# Fitting a nanobody to a DUF4248 protein

How can a binder cover exposed hydrophobic side chains while accommodating the charges and polar backbone beside them? That is the problem posed by this site, a surface of helices and loops on a DUF4248 domain-containing protein from Cytophagales.

Target sequence: MKREITKTEETGNKPEIFVLKPYNHKQLADFYGVCWLTFQRWVKKHDEEIGKKNGHFYSIKQVLIIFKIFGMPKRFKVSLSEVEEMFKAA

Starting nanobody: EVQLVESGGGLVQPGRSLTLSCAASGFTITDYIVGWYRQAPGKQRELVAAIIVSRIMYADSVKGRFTISRDNAKNSIYLQMNSLRPEDTALYYCAALGIYDGSLTYWGQGTQVTVSS

Predicted structure:
Amino acid sequence: MKREITKTEETGNKPEIFVLKPYNHKQLADFYGVCWLTFQRWVKKHDEEIGKKNGHFYSIKQVLIIFKIFGMPKRFKVSLSEVEEMFKAA
Amino acid sequence: EVQLVESGGGLVQPGRSLTLSCAASGFTITDYIVGWYRQAPGKQRELVAAIIVSRIMYADSVKGRFTISRDNAKNSIYLQMNSLRPEDTALYYCAALGIYDGSLTYWGQGTQVTVSS
Repeated sequence: MKREITKTEETGNKPEIFVLKPYNHKQLADFYGVCWLTFQRWVKKHDEEIGKKNGHFYSIKQVLIIFKIFGMPKRFKVSLSEVEEMFKAA
Repeated sequence: EVQLVESGGGLVQPGRSLTLSCAASGFTITDYIVGWYRQAPGKQRELVAAIIVSRIMYADSVKGRFTISRDNAKNSIYLQMNSLRPEDTALYYCAALGIYDGSLTYWGQGTQVTVSS
């Protein structure tokens, strides 16, 4: 229900905090506010740098490359604990 | 070969400032997630500051007092530590993780910071 989703402990709407994880093509296109085909054209121009998806998803590393090339969206946030987990997993 | 070399540690009085430096060689730091860790005696190692792409993040214990920065021309990262407290006493390490190559985490040898009267 929309009213239940928009109610929070804080005043007004807050952007959803997105974690650093794999995302599919549609999710990333939505982050950048472009349609699927437009994002496909963006990615194709940089396909040597970004690489091929694993199935339907871009890996965490591919997502970071995309963010480096096209800019990190303001509503996408990463916590210090998530960065620490990346250092541990490497 | 990849190297990270820290410097700038020392003995300082509470309330003073220090600047730590970490010089990187063998790679370009803009292609890496970089950060500063510290480890006090008897405590777990903790990440206190990091740069991931264009985001800078701090542990709550150092927010407002520490500033991480990156100088791409010198291929170096820095940690400006202001208003130092005895609890900031630790061995400080810089660390780097490659964005493109998915490679190993690289660590420096560490530089000691001691805050005492």

All structures and changes in binding here come from computation, not measurement. Numbering is sequential along each chain rather than by an antibody scheme. Every replacement is in the binder, in one of its binding loops, CDR1 to CDR3.

## 1. D101N

Q: Asp101 in CDR3 only grazes the target's Lys61. Does D101N improve predicted binding over the start?

A: Yes, and it is carried forward. Asn101 has no steady contact, but the binder's Gly98 backbone now hydrogen-bonds to target Lys61, and its Trp107 meets target Phe87. The benefit may be indirect, through how the loop settles.

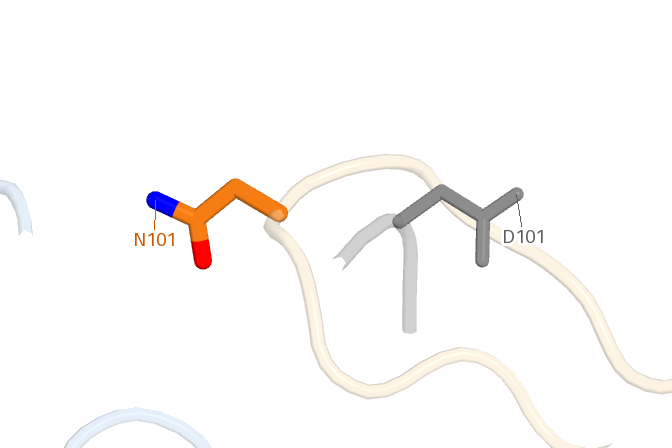
D101N, with the old side chain gray and the new one orange; target residues, blue elsewhere, are too distant to appear. In every panel, a dashed line is a polar contact in that particular model; the text counts only contacts that most of the models share.

## 2. I52V

Q: Ile52 in CDR2 rests against target Leu20, Leu64 and Val83. True or false: I52V and the best design so far are predicted to bind about equally?

A: False; the candidate is predicted to bind worse. Valine keeps only Val83, and binder Val53 loses target Lys68. The shorter side chain probably underfills this hydrophobic patch.

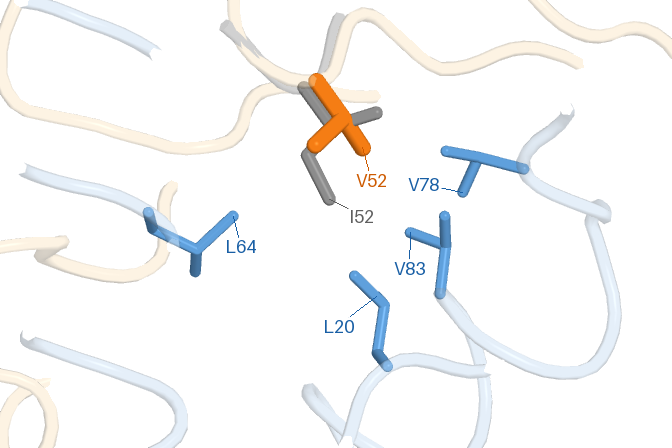
I52V with target Leu20, Leu64, Val78 and Val83.

## 3. R55M

Q: Arg55 in CDR2 touches target Met72 and Phe76, hydrogen-bonding to the latter's backbone. Is R55M expected to enhance or reduce affinity?

A: It is expected to reduce it. Methionine touches both residues and target Val78, but the hydrogen bond goes, as does binder Val53's contact with target Lys68. Packing seems a poor substitute for bonding to this backbone.

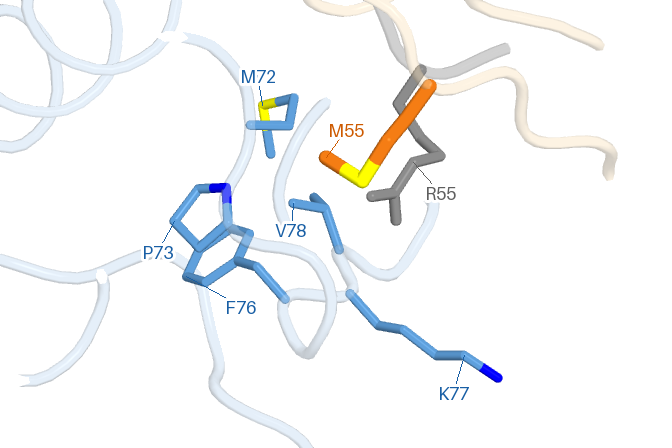
R55M with target Met72, Phe76 and Val78.

## 4. S54E

Q: Ser54 in CDR2 just brushes target Met72. Would S54E outcompete the best design so far?

A: No, it is predicted to lose by a wide margin. Glutamate touches target Gly71 and Met72 and bonds to the Met72 backbone, but binder Ile52, Gly98 and Trp107 lose target Leu64, Lys61 and Phe87, respectively. Accommodating the larger residue may shift the binder.

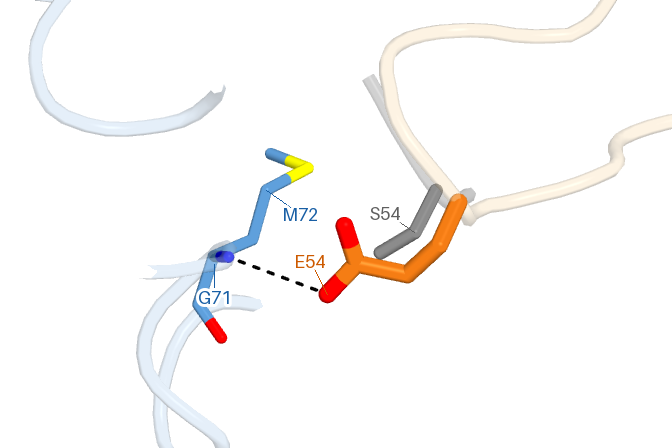
S54E beside target Gly71 and Met72.

## 5. R55W

Q: Binder Arg55 lies against target Met72 and bonds to the Phe76 backbone. Does R55W improve binding?

A: No, the prediction is a large regression. No reliable binding pose emerges, so the new contacts are unknown. A bulky, rigid ring may fit poorly against this target loop.

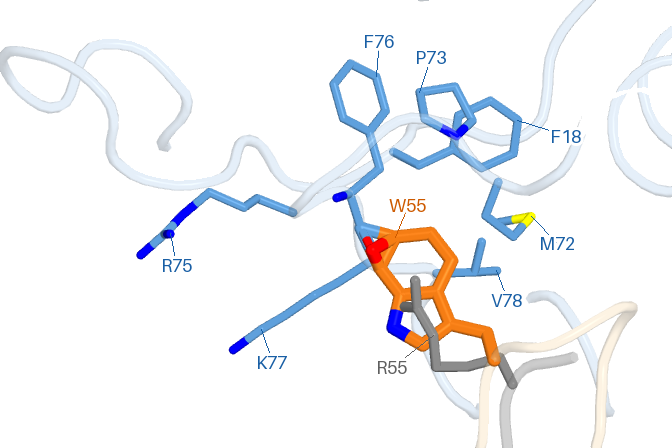
R55W with target Phe18, Met72, Phe76 and Val78.

## 6. I33M

Q: Ile33 in CDR1 contacts target Met86 and Phe87. True or false: I33M leaves binding about the same?

A: False; predicted binding is far worse. The candidate cannot be placed with confidence, so contacts offer no explanation. Both residues are hydrophobic, which suggests that shape matters here.

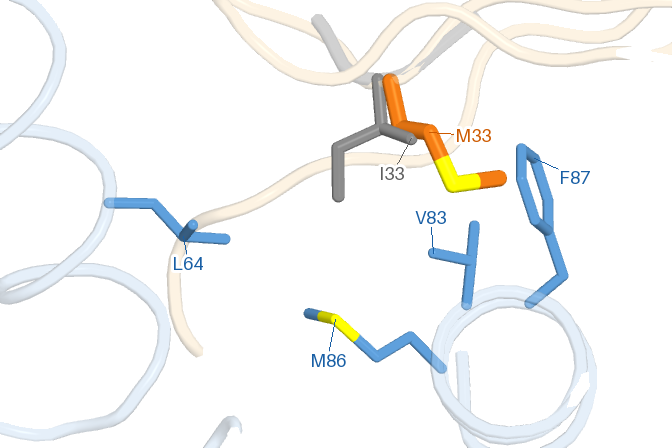
I33M laid onto the earlier design's pose, with target Met86 and Phe87.

## 7. G102L

Q: Gly102 in CDR3 makes no lasting target contact. Is G102L expected to raise or lower affinity?

A: It is expected to raise it, and joins D101N in the best design so far. Leucine reaches target Ile60, Lys61, Leu64 and Met86. Covering this largely hydrophobic surface apparently outweighs binder Ile33, Val53 and Gly98 losing target Phe87, Lys68 and Lys61, respectively.

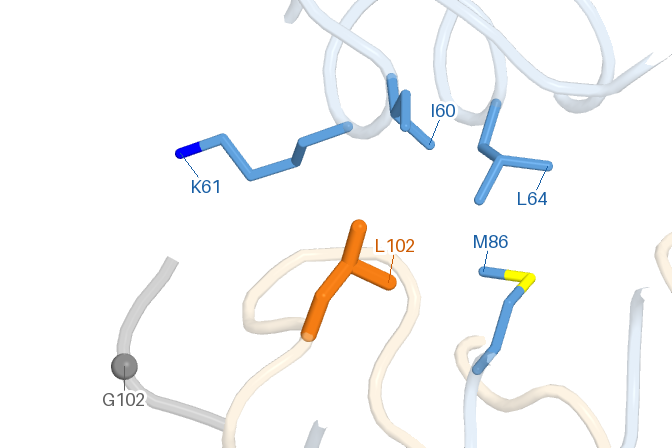
G102L, with the old binder laid onto the new pose, near target Ile60, Lys61, Leu64 and Met86.

## 8. Y100R

Q: Tyr100 in CDR3 hydrogen-bonds to target Glu49 and lies against it, Ile65 and Lys68. Would Y100R outcompete the best design so far?

A: No, it is predicted to lose. Arginine forms a salt bridge with Glu49 but leaves the other two, while binder Ile99 and Leu102 lose target Ile65 and Leu64, respectively. The charge pair probably cannot repay the lost packing.

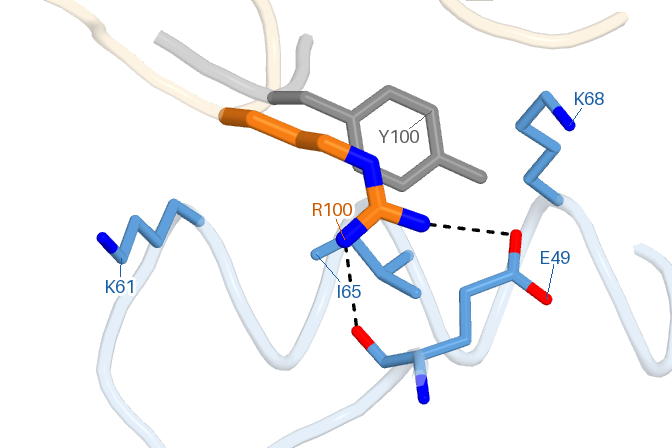
Y100R with target Glu49, Lys61, Ile65 and Lys68.

## 9. I33L

Q: Binder Ile33 now rests on target Met86. Does I33L represent an improvement?

A: No, modelled binding falls sharply, with no trustworthy pose to explain why. Like methionine, leucine lacks isoleucine's branch next to the backbone, which this position may need.

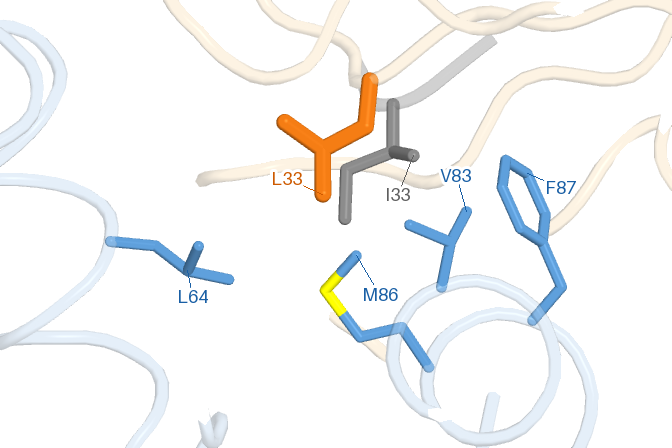
I33L with target Leu64, Val83, Met86 and Phe87.

## 10. V53W

Q: Val53 in CDR2 touches target Phe67 and Met72. True or false: V53W binds about as well as the best design so far?

A: False; it is predicted to bind far worse. Tryptophan adds target Leu64, while binder Ile52 trades that residue for Met86. Binder Tyr37 also loses target Glu84, and binder Ile99 loses target Ile65. The large ring probably displaces its neighbours.

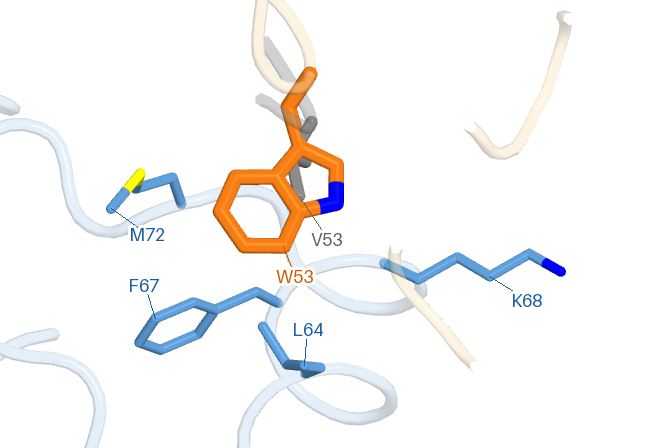
V53W among target Leu64, Phe67, Lys68 and Met72.

## 11. S103R

Q: Ser103 in CDR3 skims target Ala90. Is S103R expected to enhance or reduce affinity?

A: It is expected to do neither, so serine stays. Arginine has the same faint contact, suggesting a position at the interface's edge.

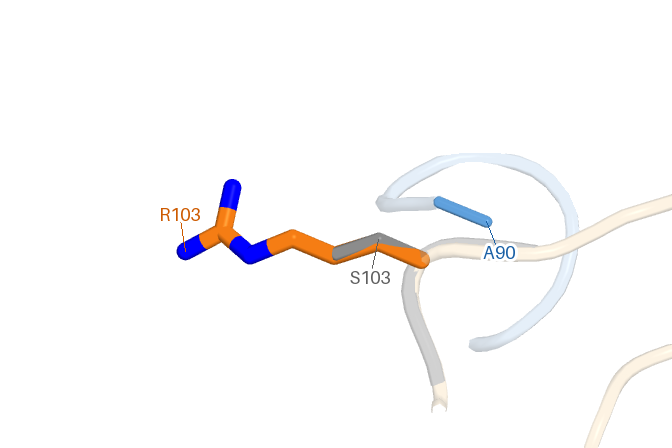
S103R beside target Ala90.

## 12. Y100N

Q: Binder Tyr100 bonds to target Glu49 and covers Ile65 and Lys68. Would Y100N outcompete the best design so far?

A: No, it is predicted to lose heavily. Asparagine only grazes target Lys61 and Ile65, and binder Ile99 loses its Ile65 contact. Asparagine seems too short to supply either tyrosine's hydrogen bond or its packing.

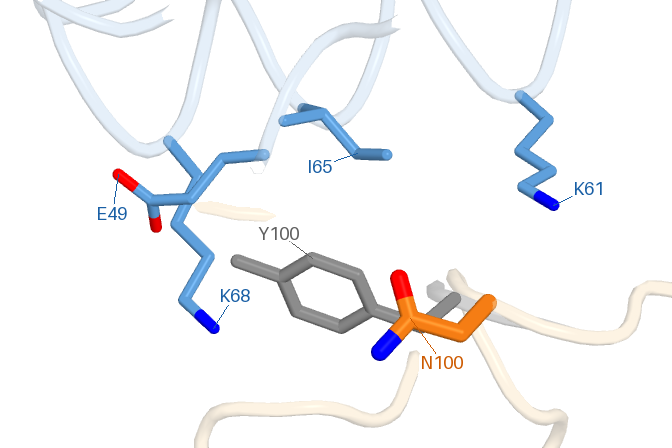
Y100N with target Glu49, Lys61, Ile65 and Lys68.

## 13. S103T

Q: Binder Ser103 scarcely reaches target Ala90. Does S103T improve binding?

A: No; predicted binding is neither better nor worse, and serine remains. Threonine also just brushes Ala90, so its extra methyl group probably finds little to cover.

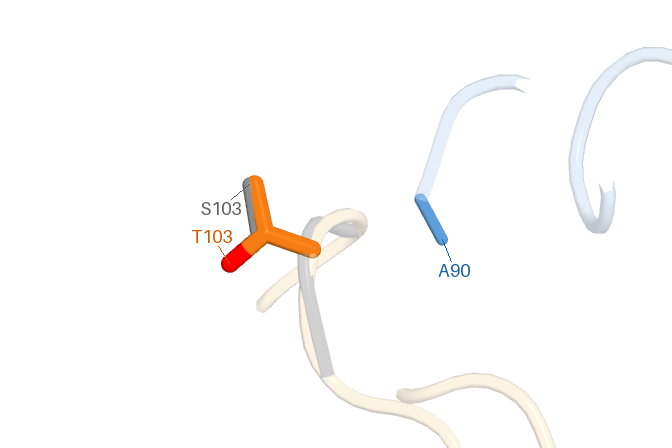
S103T beside target Ala90.

## 14. R55N

Q: Binder Arg55 now touches target Met72 and bonds to the backbone of Pro73 and Phe76. True or false: R55N leaves binding about equal?

A: False; the candidate is predicted to bind better and is carried forward. Asparagine keeps Met72 and bonds to the target backbone at Phe76 and Val78. Binder Val53 regains target Lys68, though binder Tyr37 loses target Glu84. A compact amide, able to both donate and accept hydrogen bonds, likely suits this exposed backbone.

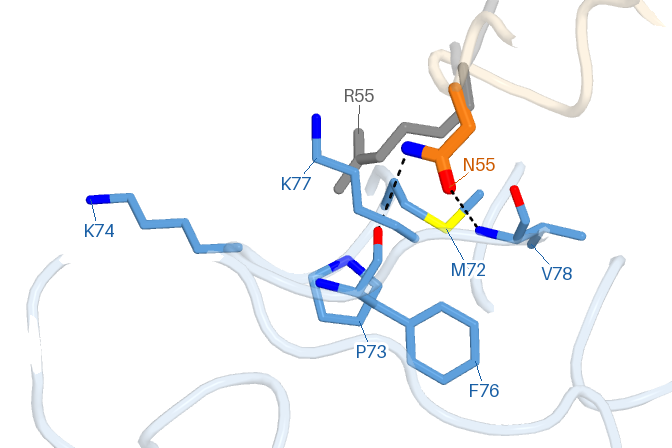
R55N with target Met72, Pro73, Phe76 and Val78.

## 15. M57L

Q: Met57 in CDR2 spans target Val78, Ser79, Leu80 and Val83. Is M57L expected to strengthen or weaken binding?

A: Neither is expected, so methionine stays. Leucine contacts target Lys77, Val78 and Leu80, while binder Ile52 and Asn55 pick up target Val83 and Lys77, respectively. Gains and losses appear to balance.

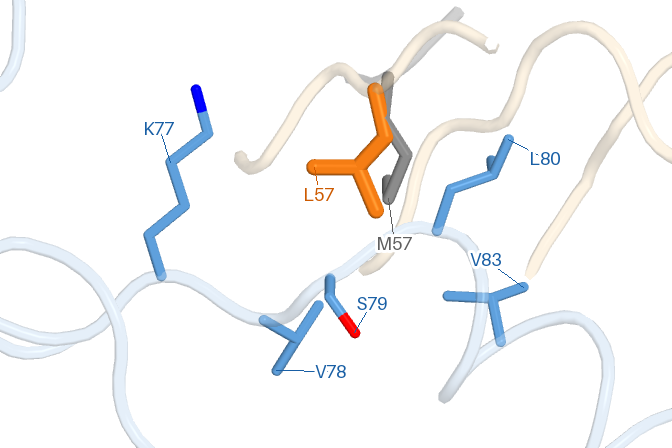
M57L with target Lys77, Val78, Ser79, Leu80 and Val83.

## 16. M57V

Q: Binder Met57 lies along target Val78 to Leu80 and reaches Val83. Would M57V outcompete the best design so far?

A: No, it is predicted to fall behind. Valine retains only Ser79 and Leu80. Binder Ile52 gains target Val83, but binder Thr105 loses target Phe87. Valine probably lacks the reach of methionine or leucine.

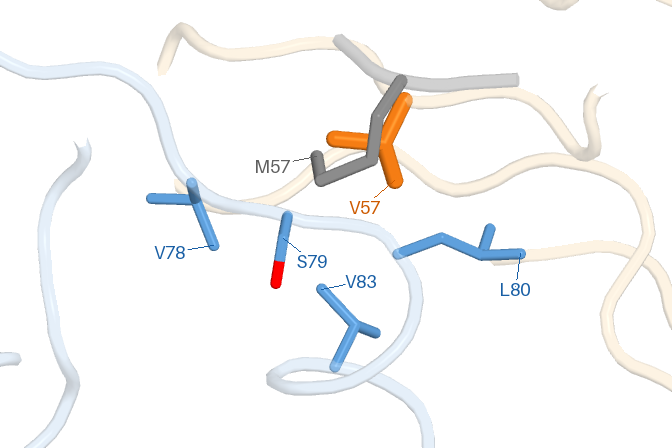
M57V with target Val78, Ser79, Leu80 and Val83.

## 17. I99Y

Q: Ile99 in CDR3 sits against target Leu64 and Ile65. Is I99Y an improvement?

A: No, a regression is predicted. Tyrosine meets target Lys68 instead. Binder Ile52 gains target Val83 and the binder's Tyr100 backbone bonds to target Lys61, but binder Met57 and Leu102 lose target Val78 and Met86, respectively. The ring seemingly cannot fill isoleucine's place on the helix.

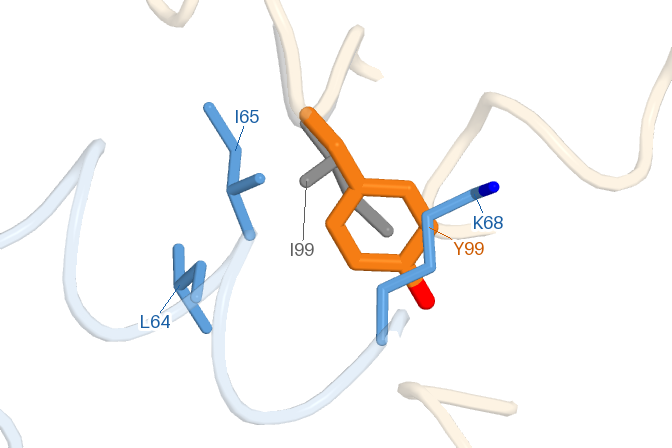
I99Y with target Leu64, Ile65 and Lys68.

## 18. S54R

Q: Binder Ser54 lightly touches target Met72. True or false: S54R and the best design so far bind about equally?

A: False; computed binding is far worse. Arginine only grazes target Gly71, and binder Asn55 loses its bond to the target's Val78 backbone. With both charges faring badly here, size or loop shape is the likelier cause.

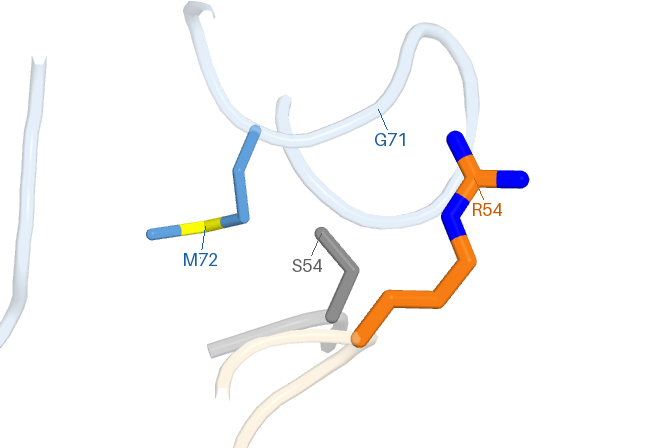
S54R beside target Gly71 and Met72.

## 19. I99Q

Q: Binder Ile99 covers target Leu64 and Ile65. Is I99Q expected to enhance or reduce affinity?

A: It is expected to reduce it greatly. There is no dependable pose to inspect, but a polar amide is plausibly a poor partner for these hydrophobic side chains.

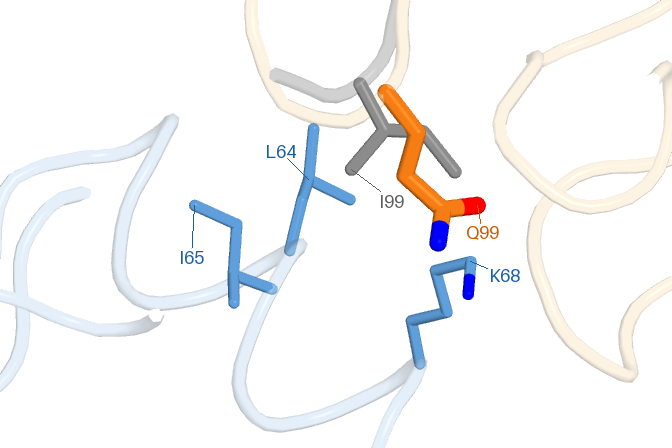
I99Q laid onto the earlier design's pose, with target Leu64, Ile65 and Lys68.

## What this target wants

The best design overall carries D101N, G102L and R55N. It is predicted to bind far better than the start, with a confidently modelled interface.

Final nanobody: EVQLVESGGGLVQPGRSLTLSCAASGFTITDYIVGWYRQAPGKQRELVAAIIVSNIMYADSVKGRFTISRDNAKNSIYLQMNSLRPEDTALYYCAALGIYNLSLTYWGQGTQVTVSS

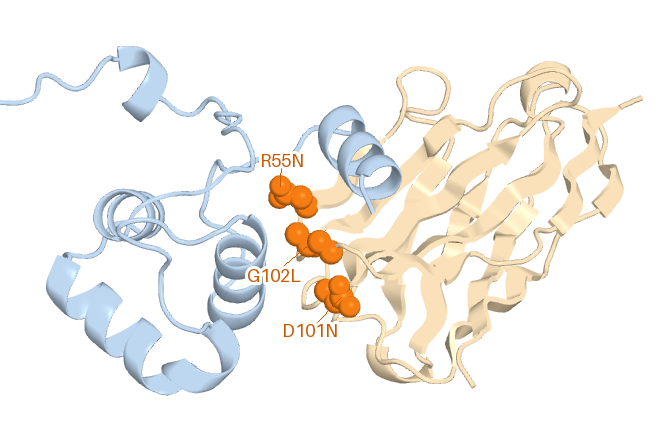
The final complex, with the target pale blue, the binder pale orange and side chains that differ from the start as orange spheres.

The predictions favor closely fitting aliphatic side chains on the target's helices: binder Ile33 on Met86, Ile52 on Leu64, Ile99 on Leu64 and Ile65, and Leu102 across Lys61, Leu64 and Met86. Methionine or leucine suits binder position 57. The binder's Tyr37, Ala95, Leu97, Thr105 and Trp107 surround target Phe87, and its Asp31 pairs with target Lys68, though no candidate tests these positions.

Among the binder's polar residues, the predictions favor Asn55 against the target's loop backbone, Tyr100 for both packing and a hydrogen bond to target Glu49, and neutral asparagine over aspartate at 101. Position 103 appears tolerant.

They argue against bulk at binder positions 53 and 54, valine at 52 or 57, and methionine or tryptophan at 55. They also disfavor giving up Tyr100, Ile99 or Ile33, where even leucine is predicted to cost a great deal.